The target was a 4Fe-4S binding protein from the Terrabacteria group, possibly a single domain of it: MSASISDACITCGACVWECPNGAIVPGDPRPVVTAGRCTECYGFFGESQCVVVCPANAIDIALEPVEELAHRFSGLYPGRAPQDTWIWRRTAPAEPG

The starting binder was an antibody Fv: VH: QVQLVQSGAEVKKPGASVKVSCKASGYTFTSIAINWVRQAPGQGLEWIGVIRTHSGLPWLDQKFKDRVTITVDKSTSTAYMELSSLRSEDTAVYYCARGSYDYLAFAYWGQGTLVTVSS VL: EIVLTQSPATLSLSPGERATLSCRASESIDDDPYIYLNWFQQKPGQPPKLLIHAASTLASGVPSRFSGSGSGTDFTLTISSLEPEDFAVYFCQQTDPNSSTFGGGTKVEIK

Numbering runs sequentially along each chain, not by an antibody scheme. Binder residues are labelled heavy-chain or light-chain. All structures and effects described here were computed, not measured.

The site centred on the target's helical Trp17 and Glu18 and the loop that follows, from Cys19 to Pro26. Heavy-chain CDR-H1 and CDR-H3 met Trp17, while CDR-H2 covered Glu18, Pro20, Phe44 and Phe45. The light chain reached Pro20, Gly22, Val25, Pro26 and Val32.

## Heavy-chain Gly99 to Asp

The predicted effect of this CDR-H3 substitution was strongly negative. The glycine had only grazed target Trp17, and with Asp no reliable complex was modelled. There may be no room for a charged side chain beside the indole.

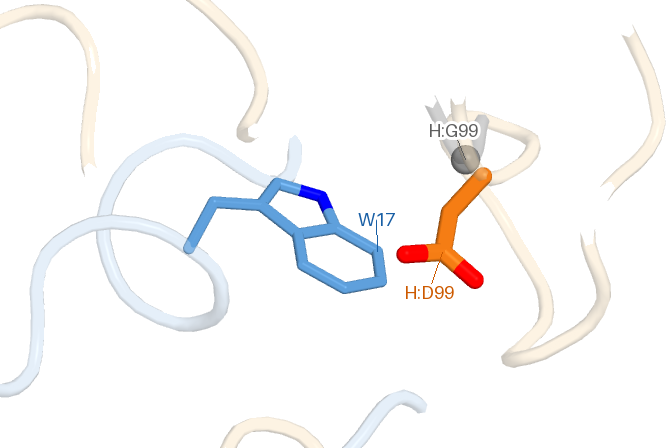
Heavy-chain Gly99 to Asp near target Trp17, with the old side chain gray, the new one orange and target residues blue. Throughout, dashed lines are the polar contacts of just the one model drawn; the text counts only contacts that most of the models share.

## Heavy-chain Ser100 to Met

This CDR-H3 substitution was predicted to be beneficial, and the variant became the running best. Both residues hydrogen-bonded to target Trp17 through their backbone, and Met added no contact, so the contacts did not explain the gain.

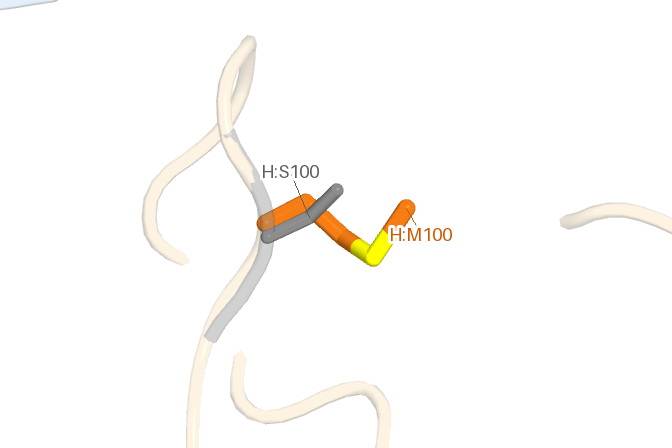
Heavy-chain Ser100 to Met, with no target residue near enough to be drawn.

## Heavy-chain Leu104 to Arg

Arg at this CDR-H3 position was predicted to be highly deleterious. Leu had lain against target Trp17 and Pro26, whereas Arg kept only Trp17. Light-chain Pro33 and Tyr36 also lost target Val32 and Val25. A long, charged side chain probably fitted this nonpolar patch poorly and disturbed the neighbouring light chain.

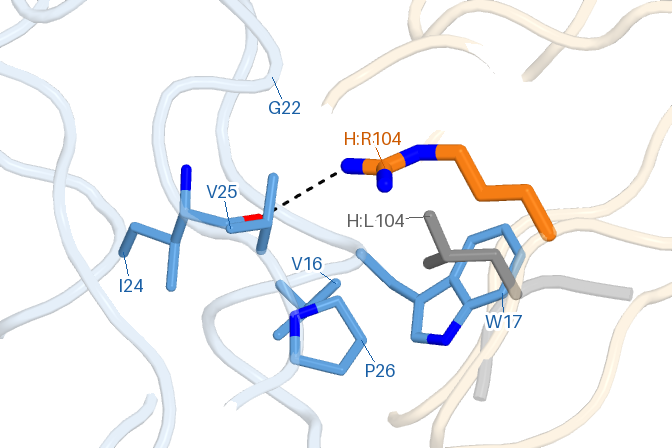
Heavy-chain Leu104 to Arg among target Val16, Trp17, Val25 and Pro26.

## Light-chain Pro33 to Asp

The predicted effect was positive, and this CDR-L1 substitution joined Met100 in the running best. Asp touched target Val32 just as Pro had, with no new hydrogen bond. Removing the proline ring may have let the loop settle differently, but the contacts gave no clear reason.

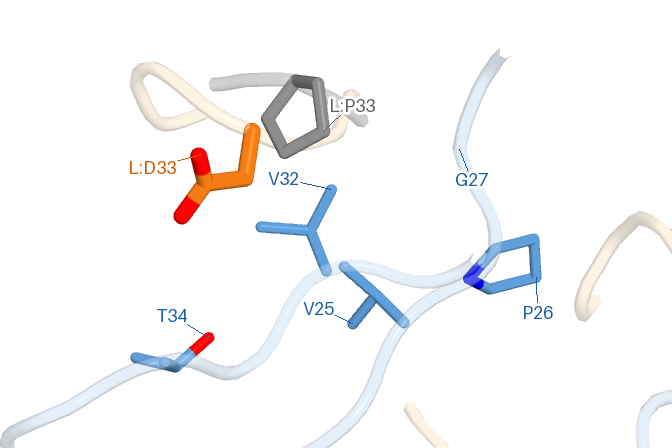
Light-chain Pro33 to Asp near target Val25, Pro26, Val32 and Thr34.

## Heavy-chain Arg52 to Gln and Tyr101 to Thr, light-chain Tyr34 to Trp and Asn98 to Asp

Together these were predicted to be strongly deleterious, and no dependable binding mode emerged. Heavy-chain Arg52 had hydrogen-bonded to the backbone of target Cys19 and Pro20, and light-chain Asn98 to that of Pro20. Gln is shorter than Arg, and Asp lacks the amide donor of Asn. Light-chain Tyr34 had covered target Val25 and Pro26, while heavy-chain Tyr101 was marginal. Lost hydrogen bonds were a plausible cause, though no substitution was isolated.

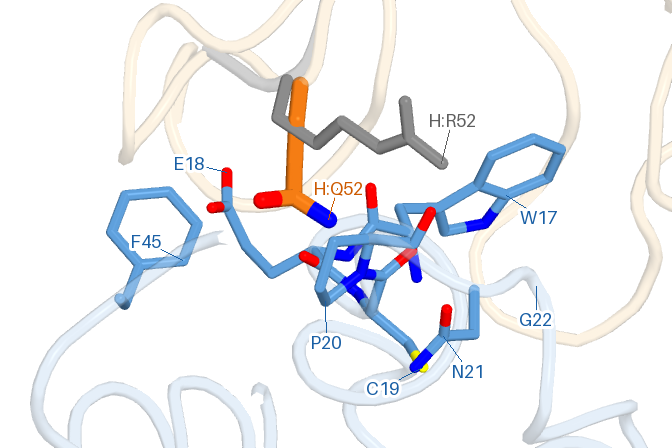
Heavy-chain Arg52 to Gln near target Glu18, Cys19 and Pro20, with the variant laid onto the earlier design's pose.

## Heavy-chain Asp102 to Met

This CDR-H3 variant had a strongly negative predicted effect. Asp had merely brushed target Pro26, and Met reached Thr11, Gly13 and Pro31. However, heavy-chain Arg52 lost both its packing and its hydrogen bond with target Pro20. The new peripheral contacts seem to have come at the expense of central ones.

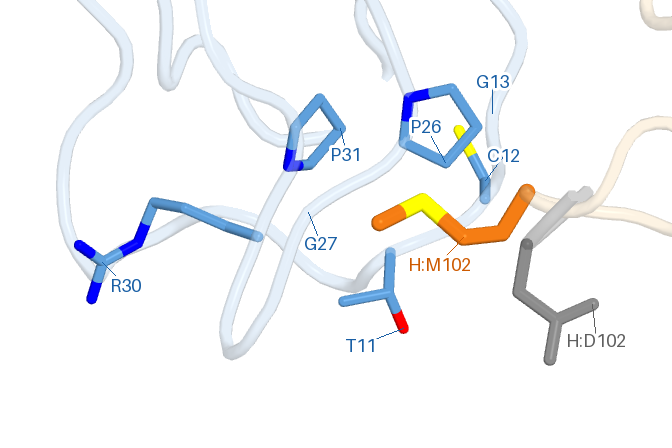
Heavy-chain Asp102 to Met near target Thr11, Gly13, Pro26 and Pro31.

## Light-chain Pro97 to Asp

The substitution, in CDR-L3, was predicted to be very deleterious. Pro had rested on target Gly22, while Asp made only glancing contact with Arg37. Heavy-chain Leu104 gained target Val25, which did not compensate. A carboxylate was probably a poor partner for the uncharged surface around Gly22.

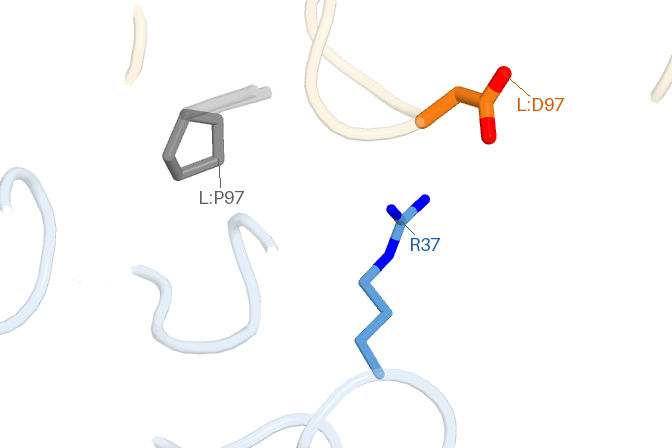
Light-chain Pro97 to Asp near target Arg37, with the old binder laid onto the new pose.

## Heavy-chain Arg52 to Gly and Gly99 to Thr, light-chain Tyr36 to Phe and Asn98 to Thr

The combined predicted effect was sharply negative, and the complex could not be modelled with confidence. The variant removed the side chains that had hydrogen-bonded to the backbone of target Cys19 and Pro20, added bulk beside Trp17, and took the hydroxyl off the ring touching Val25. Any of these could have contributed.

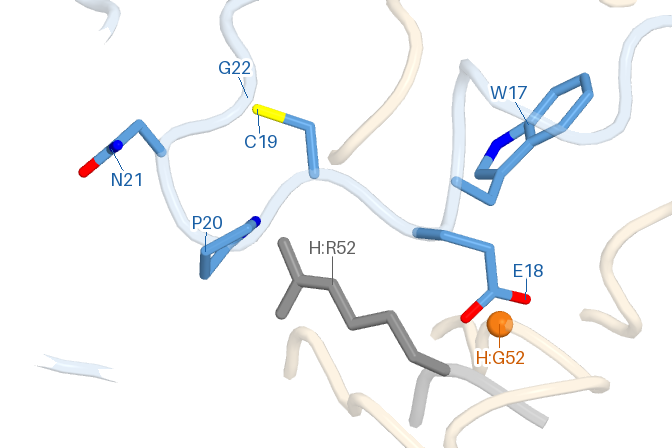
Heavy-chain Arg52 to Gly beside target Trp17 through Gly22.

## Heavy-chain Ser31 to Tyr, His54 to Phe and Tyr101 to Thr, light-chain Pro97 to Ile

This set was predicted to be beneficial, and all four substitutions entered the running best. Heavy-chain Tyr31 lay against target Cys12 and Ala14, where Ser had made only faint contacts, and heavy-chain Thr101 also settled against Cys12. Heavy-chain Phe54 kept the contacts with target Glu18 and Val53 and added Val52. Light-chain Ile97 extended from target Gly22 to Val16 and Trp17. Broader nonpolar packing probably outweighed the loss of target Phe44 by heavy-chain Leu57, but no single substitution could be credited.

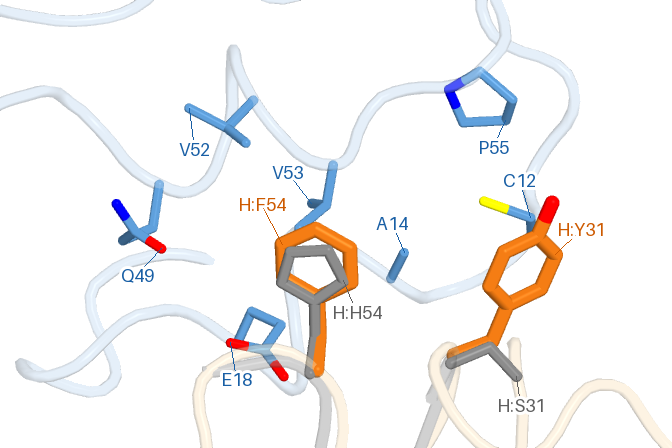
Heavy-chain His54 to Phe and Ser31 to Tyr with target Cys12, Ala14, Glu18, Val52 and Val53.

## Heavy-chain Ala33 to Met

Here, in CDR-H1, the predicted effect was strongly negative. Both residues touched target Trp17, and no contacts changed elsewhere. Crowding against the indole was a possible cause, although the contacts did not show it.

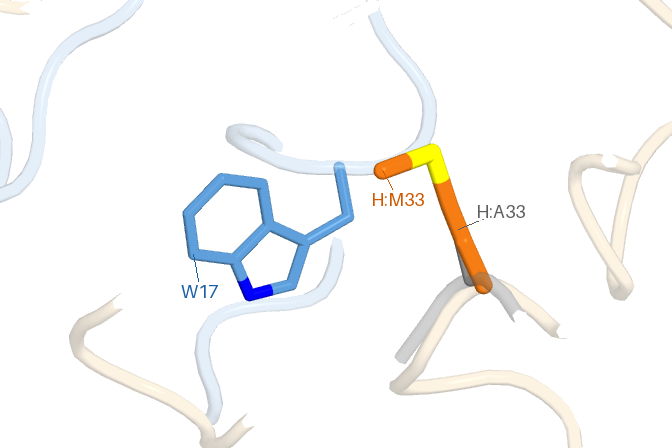
Heavy-chain Ala33 to Met beside target Trp17.

## Heavy-chain Thr101 to Gln

This variant was predicted to be neutral, so Thr stayed. Gln maintained the contact with target Cys12, suggesting that this edge of the site accepts polar side chains of different lengths.

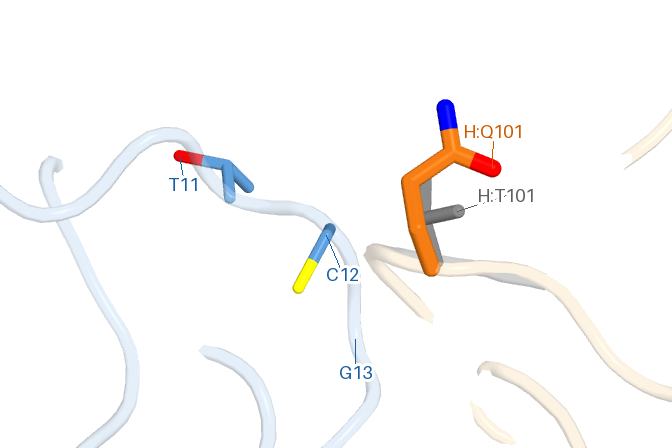
Heavy-chain Thr101 to Gln near target Thr11, Cys12 and Gly13.

## Heavy-chain Ser55 to Val

Val at this CDR-H2 position was predicted to be deleterious. Ser had hydrogen-bonded to target Glu18 through both its backbone and its hydroxyl. Val kept the contact with target Phe45 but lost those bonds, probably leaving the carboxylate less well satisfied.

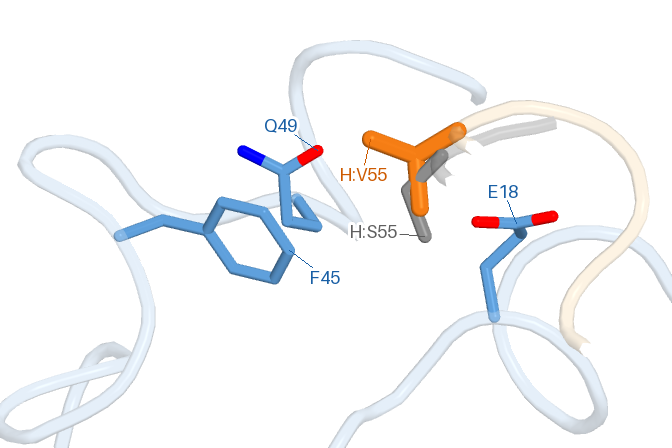
Heavy-chain Ser55 to Val with target Glu18, Phe45 and Gln49.

## Light-chain Ile97 to Lys

The predicted effect was negative. Lys gave up target Val16, Trp17 and Gly22 and only skimmed Arg37, much as Asp had. With either charge faring poorly, this position appeared to prefer a nonpolar side chain.

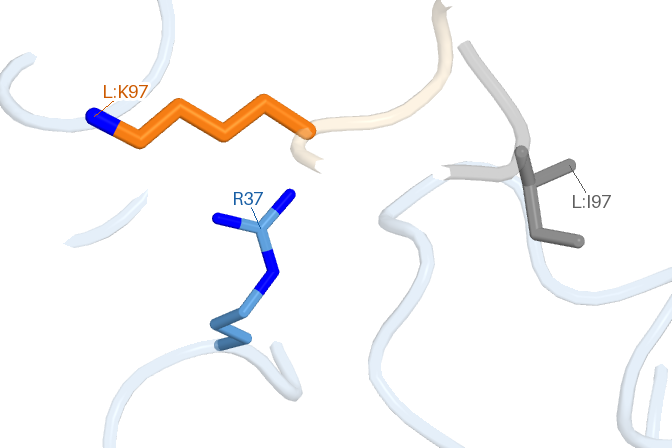
Light-chain Ile97 to Lys near target Arg37, with the old binder laid onto the new pose.

## Heavy-chain Phe54 to Tyr

Adding a hydroxyl was predicted to be neutral, and Phe was retained. Tyr made the same backbone hydrogen bond to target Glu18 and the same contacts with Glu18, Val52 and Val53. The hydroxyl found no partner.

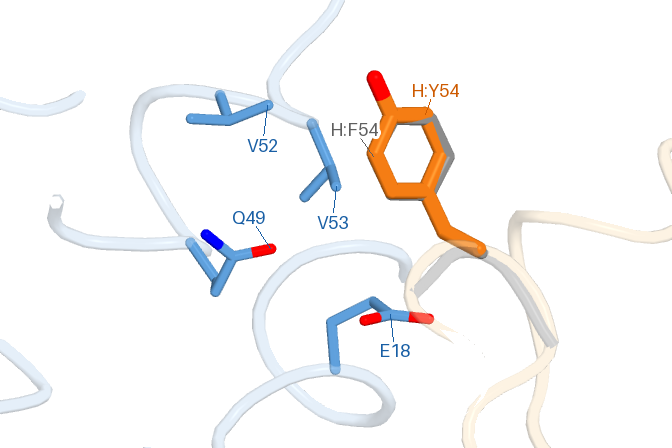
Heavy-chain Phe54 to Tyr with target Glu18, Gln49, Val52 and Val53.

## Heavy-chain Leu104 to His

A strongly negative effect was predicted. Like Arg, His held target Trp17 but lost Pro26. Packing also disappeared between heavy-chain Arg52 and target Pro20, light-chain Asp33 and target Val32, and light-chain Tyr34 and target Pro26. Both polar replacements thus disturbed other contacts, suggesting that Leu helped seat the whole Fv.

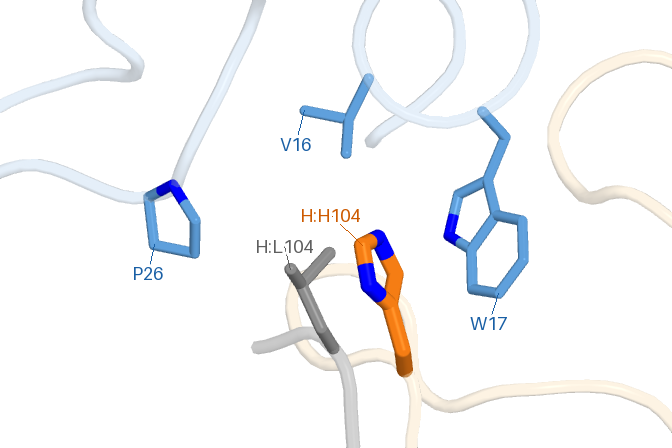
Heavy-chain Leu104 to His with target Val16, Trp17 and Pro26.

## Heavy-chain Phe54 to Ala

Removing the ring was predicted to be neutral, leaving the running best unchanged. Ala lost target Val52 and Val53 but kept the contact and backbone hydrogen bond with Glu18. The backbone therefore seemed to matter more than the ring, and Phe54 was unlikely to have driven the earlier gain.

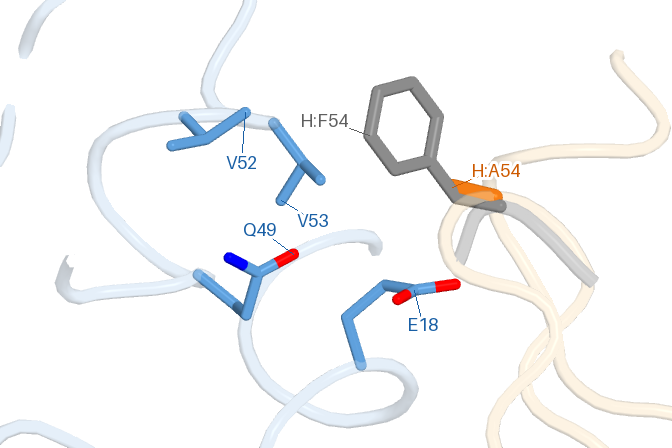
Heavy-chain Phe54 to Ala near target Glu18, Val52 and Val53.

## Heavy-chain Ala33 to Asp and Phe54 to Tyr, light-chain Asp33 to Arg and Ile97 to Val

This combination was predicted to be highly deleterious. The new residues kept their predecessors' partners, except that light-chain Val97 lost target Gly22. Heavy-chain Arg52 left target Pro20 and hydrogen-bonded to the Trp17 backbone, while heavy-chain Leu57 regained target Phe44. Heavy-chain Tyr54 had been neutral alone. A charge against Trp17 from heavy-chain Asp33 was a reasonable suspect, but the light-chain substitutions could not be excluded.

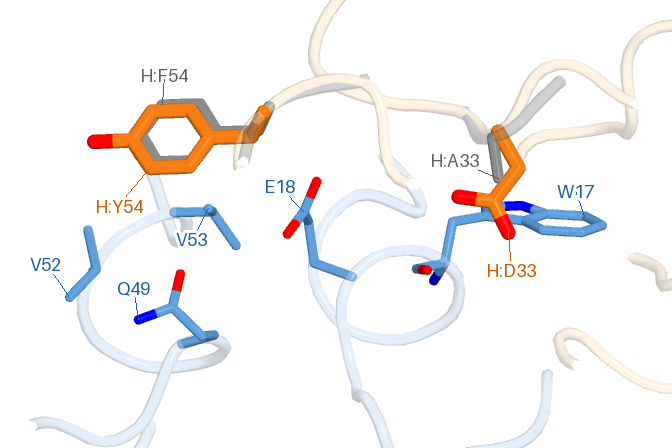
Heavy-chain Phe54 to Tyr and Ala33 to Asp with target Trp17, Glu18, Val52 and Val53.

## Heavy-chain Arg52 to Tyr

The predicted effect of Tyr here was strongly negative. It still touched target Glu18 and Pro20 but made no hydrogen bonds to the Cys19 and Pro20 backbone. Heavy-chain Thr53 lost its bond to target Glu18, and heavy-chain Leu57 lost target Pro20. A new hydrogen bond from light-chain Asn98 to target Tyr77 did not offset this. The guanidinium's reach and donors probably anchored CDR-H2.

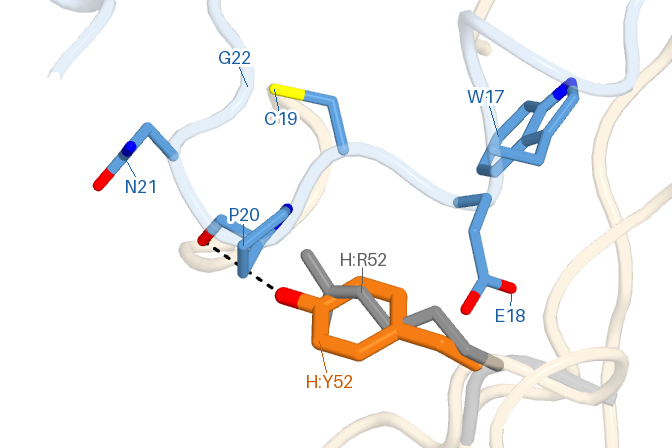
Heavy-chain Arg52 to Tyr with target Glu18, Cys19 and Pro20.

## What the predictions favored

The best design overall carried heavy-chain Tyr31, Phe54, Met100 and Thr101, and light-chain Asp33 and Ile97. It had a confidently modelled interface and was predicted to be far better than the start.

Its sequence was: VH: QVQLVQSGAEVKKPGASVKVSCKASGYTFTYIAINWVRQAPGQGLEWIGVIRTFSGLPWLDQKFKDRVTITVDKSTSTAYMELSSLRSEDTAVYYCARGMTDYLAFAYWGQGTLVTVSS VL: EIVLTQSPATLSLSPGERATLSCRASESIDDDDYIYLNWFQQKPGQPPKLLIHAASTLASGVPSRFSGSGSGTDFTLTISSLEPEDFAVYFCQQTDINSSTFGGGTKVEIK

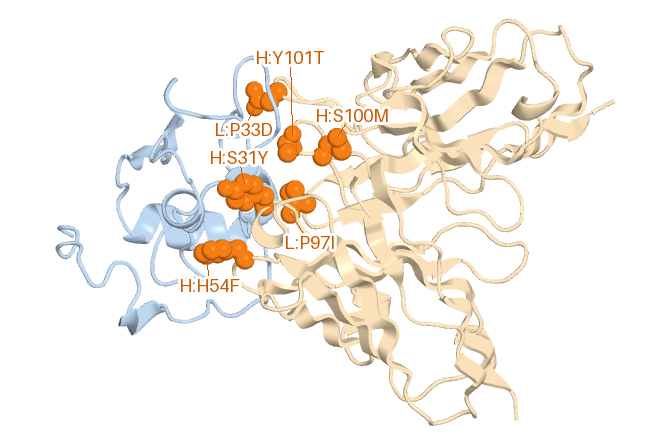
The final complex, with the target pale blue, the binder pale orange and side chains that differ from the start as orange spheres.

Around target Trp17, the predictions favored small residues at heavy-chain Ala33 and Gly99, and aliphatic ones at heavy-chain Leu104 and light-chain Ile97. Target Glu18 was best served by the backbone of heavy-chain residues 53 to 55 and the Ser55 hydroxyl. The backbone of target Cys19 and Pro20 called for hydrogen-bond donors, above all heavy-chain Arg52, with light-chain Asn98 alongside, though the latter was never varied alone.

Heavy-chain Met100 and light-chain Asp33 each helped for unclear reasons, while heavy-chain positions 54 and 101 tolerated several side chains. The predictions argued against bulk or charge beside target Trp17, against removing the donors to Glu18, Cys19 and Pro20, and against peripheral contacts gained at the cost of Pro20.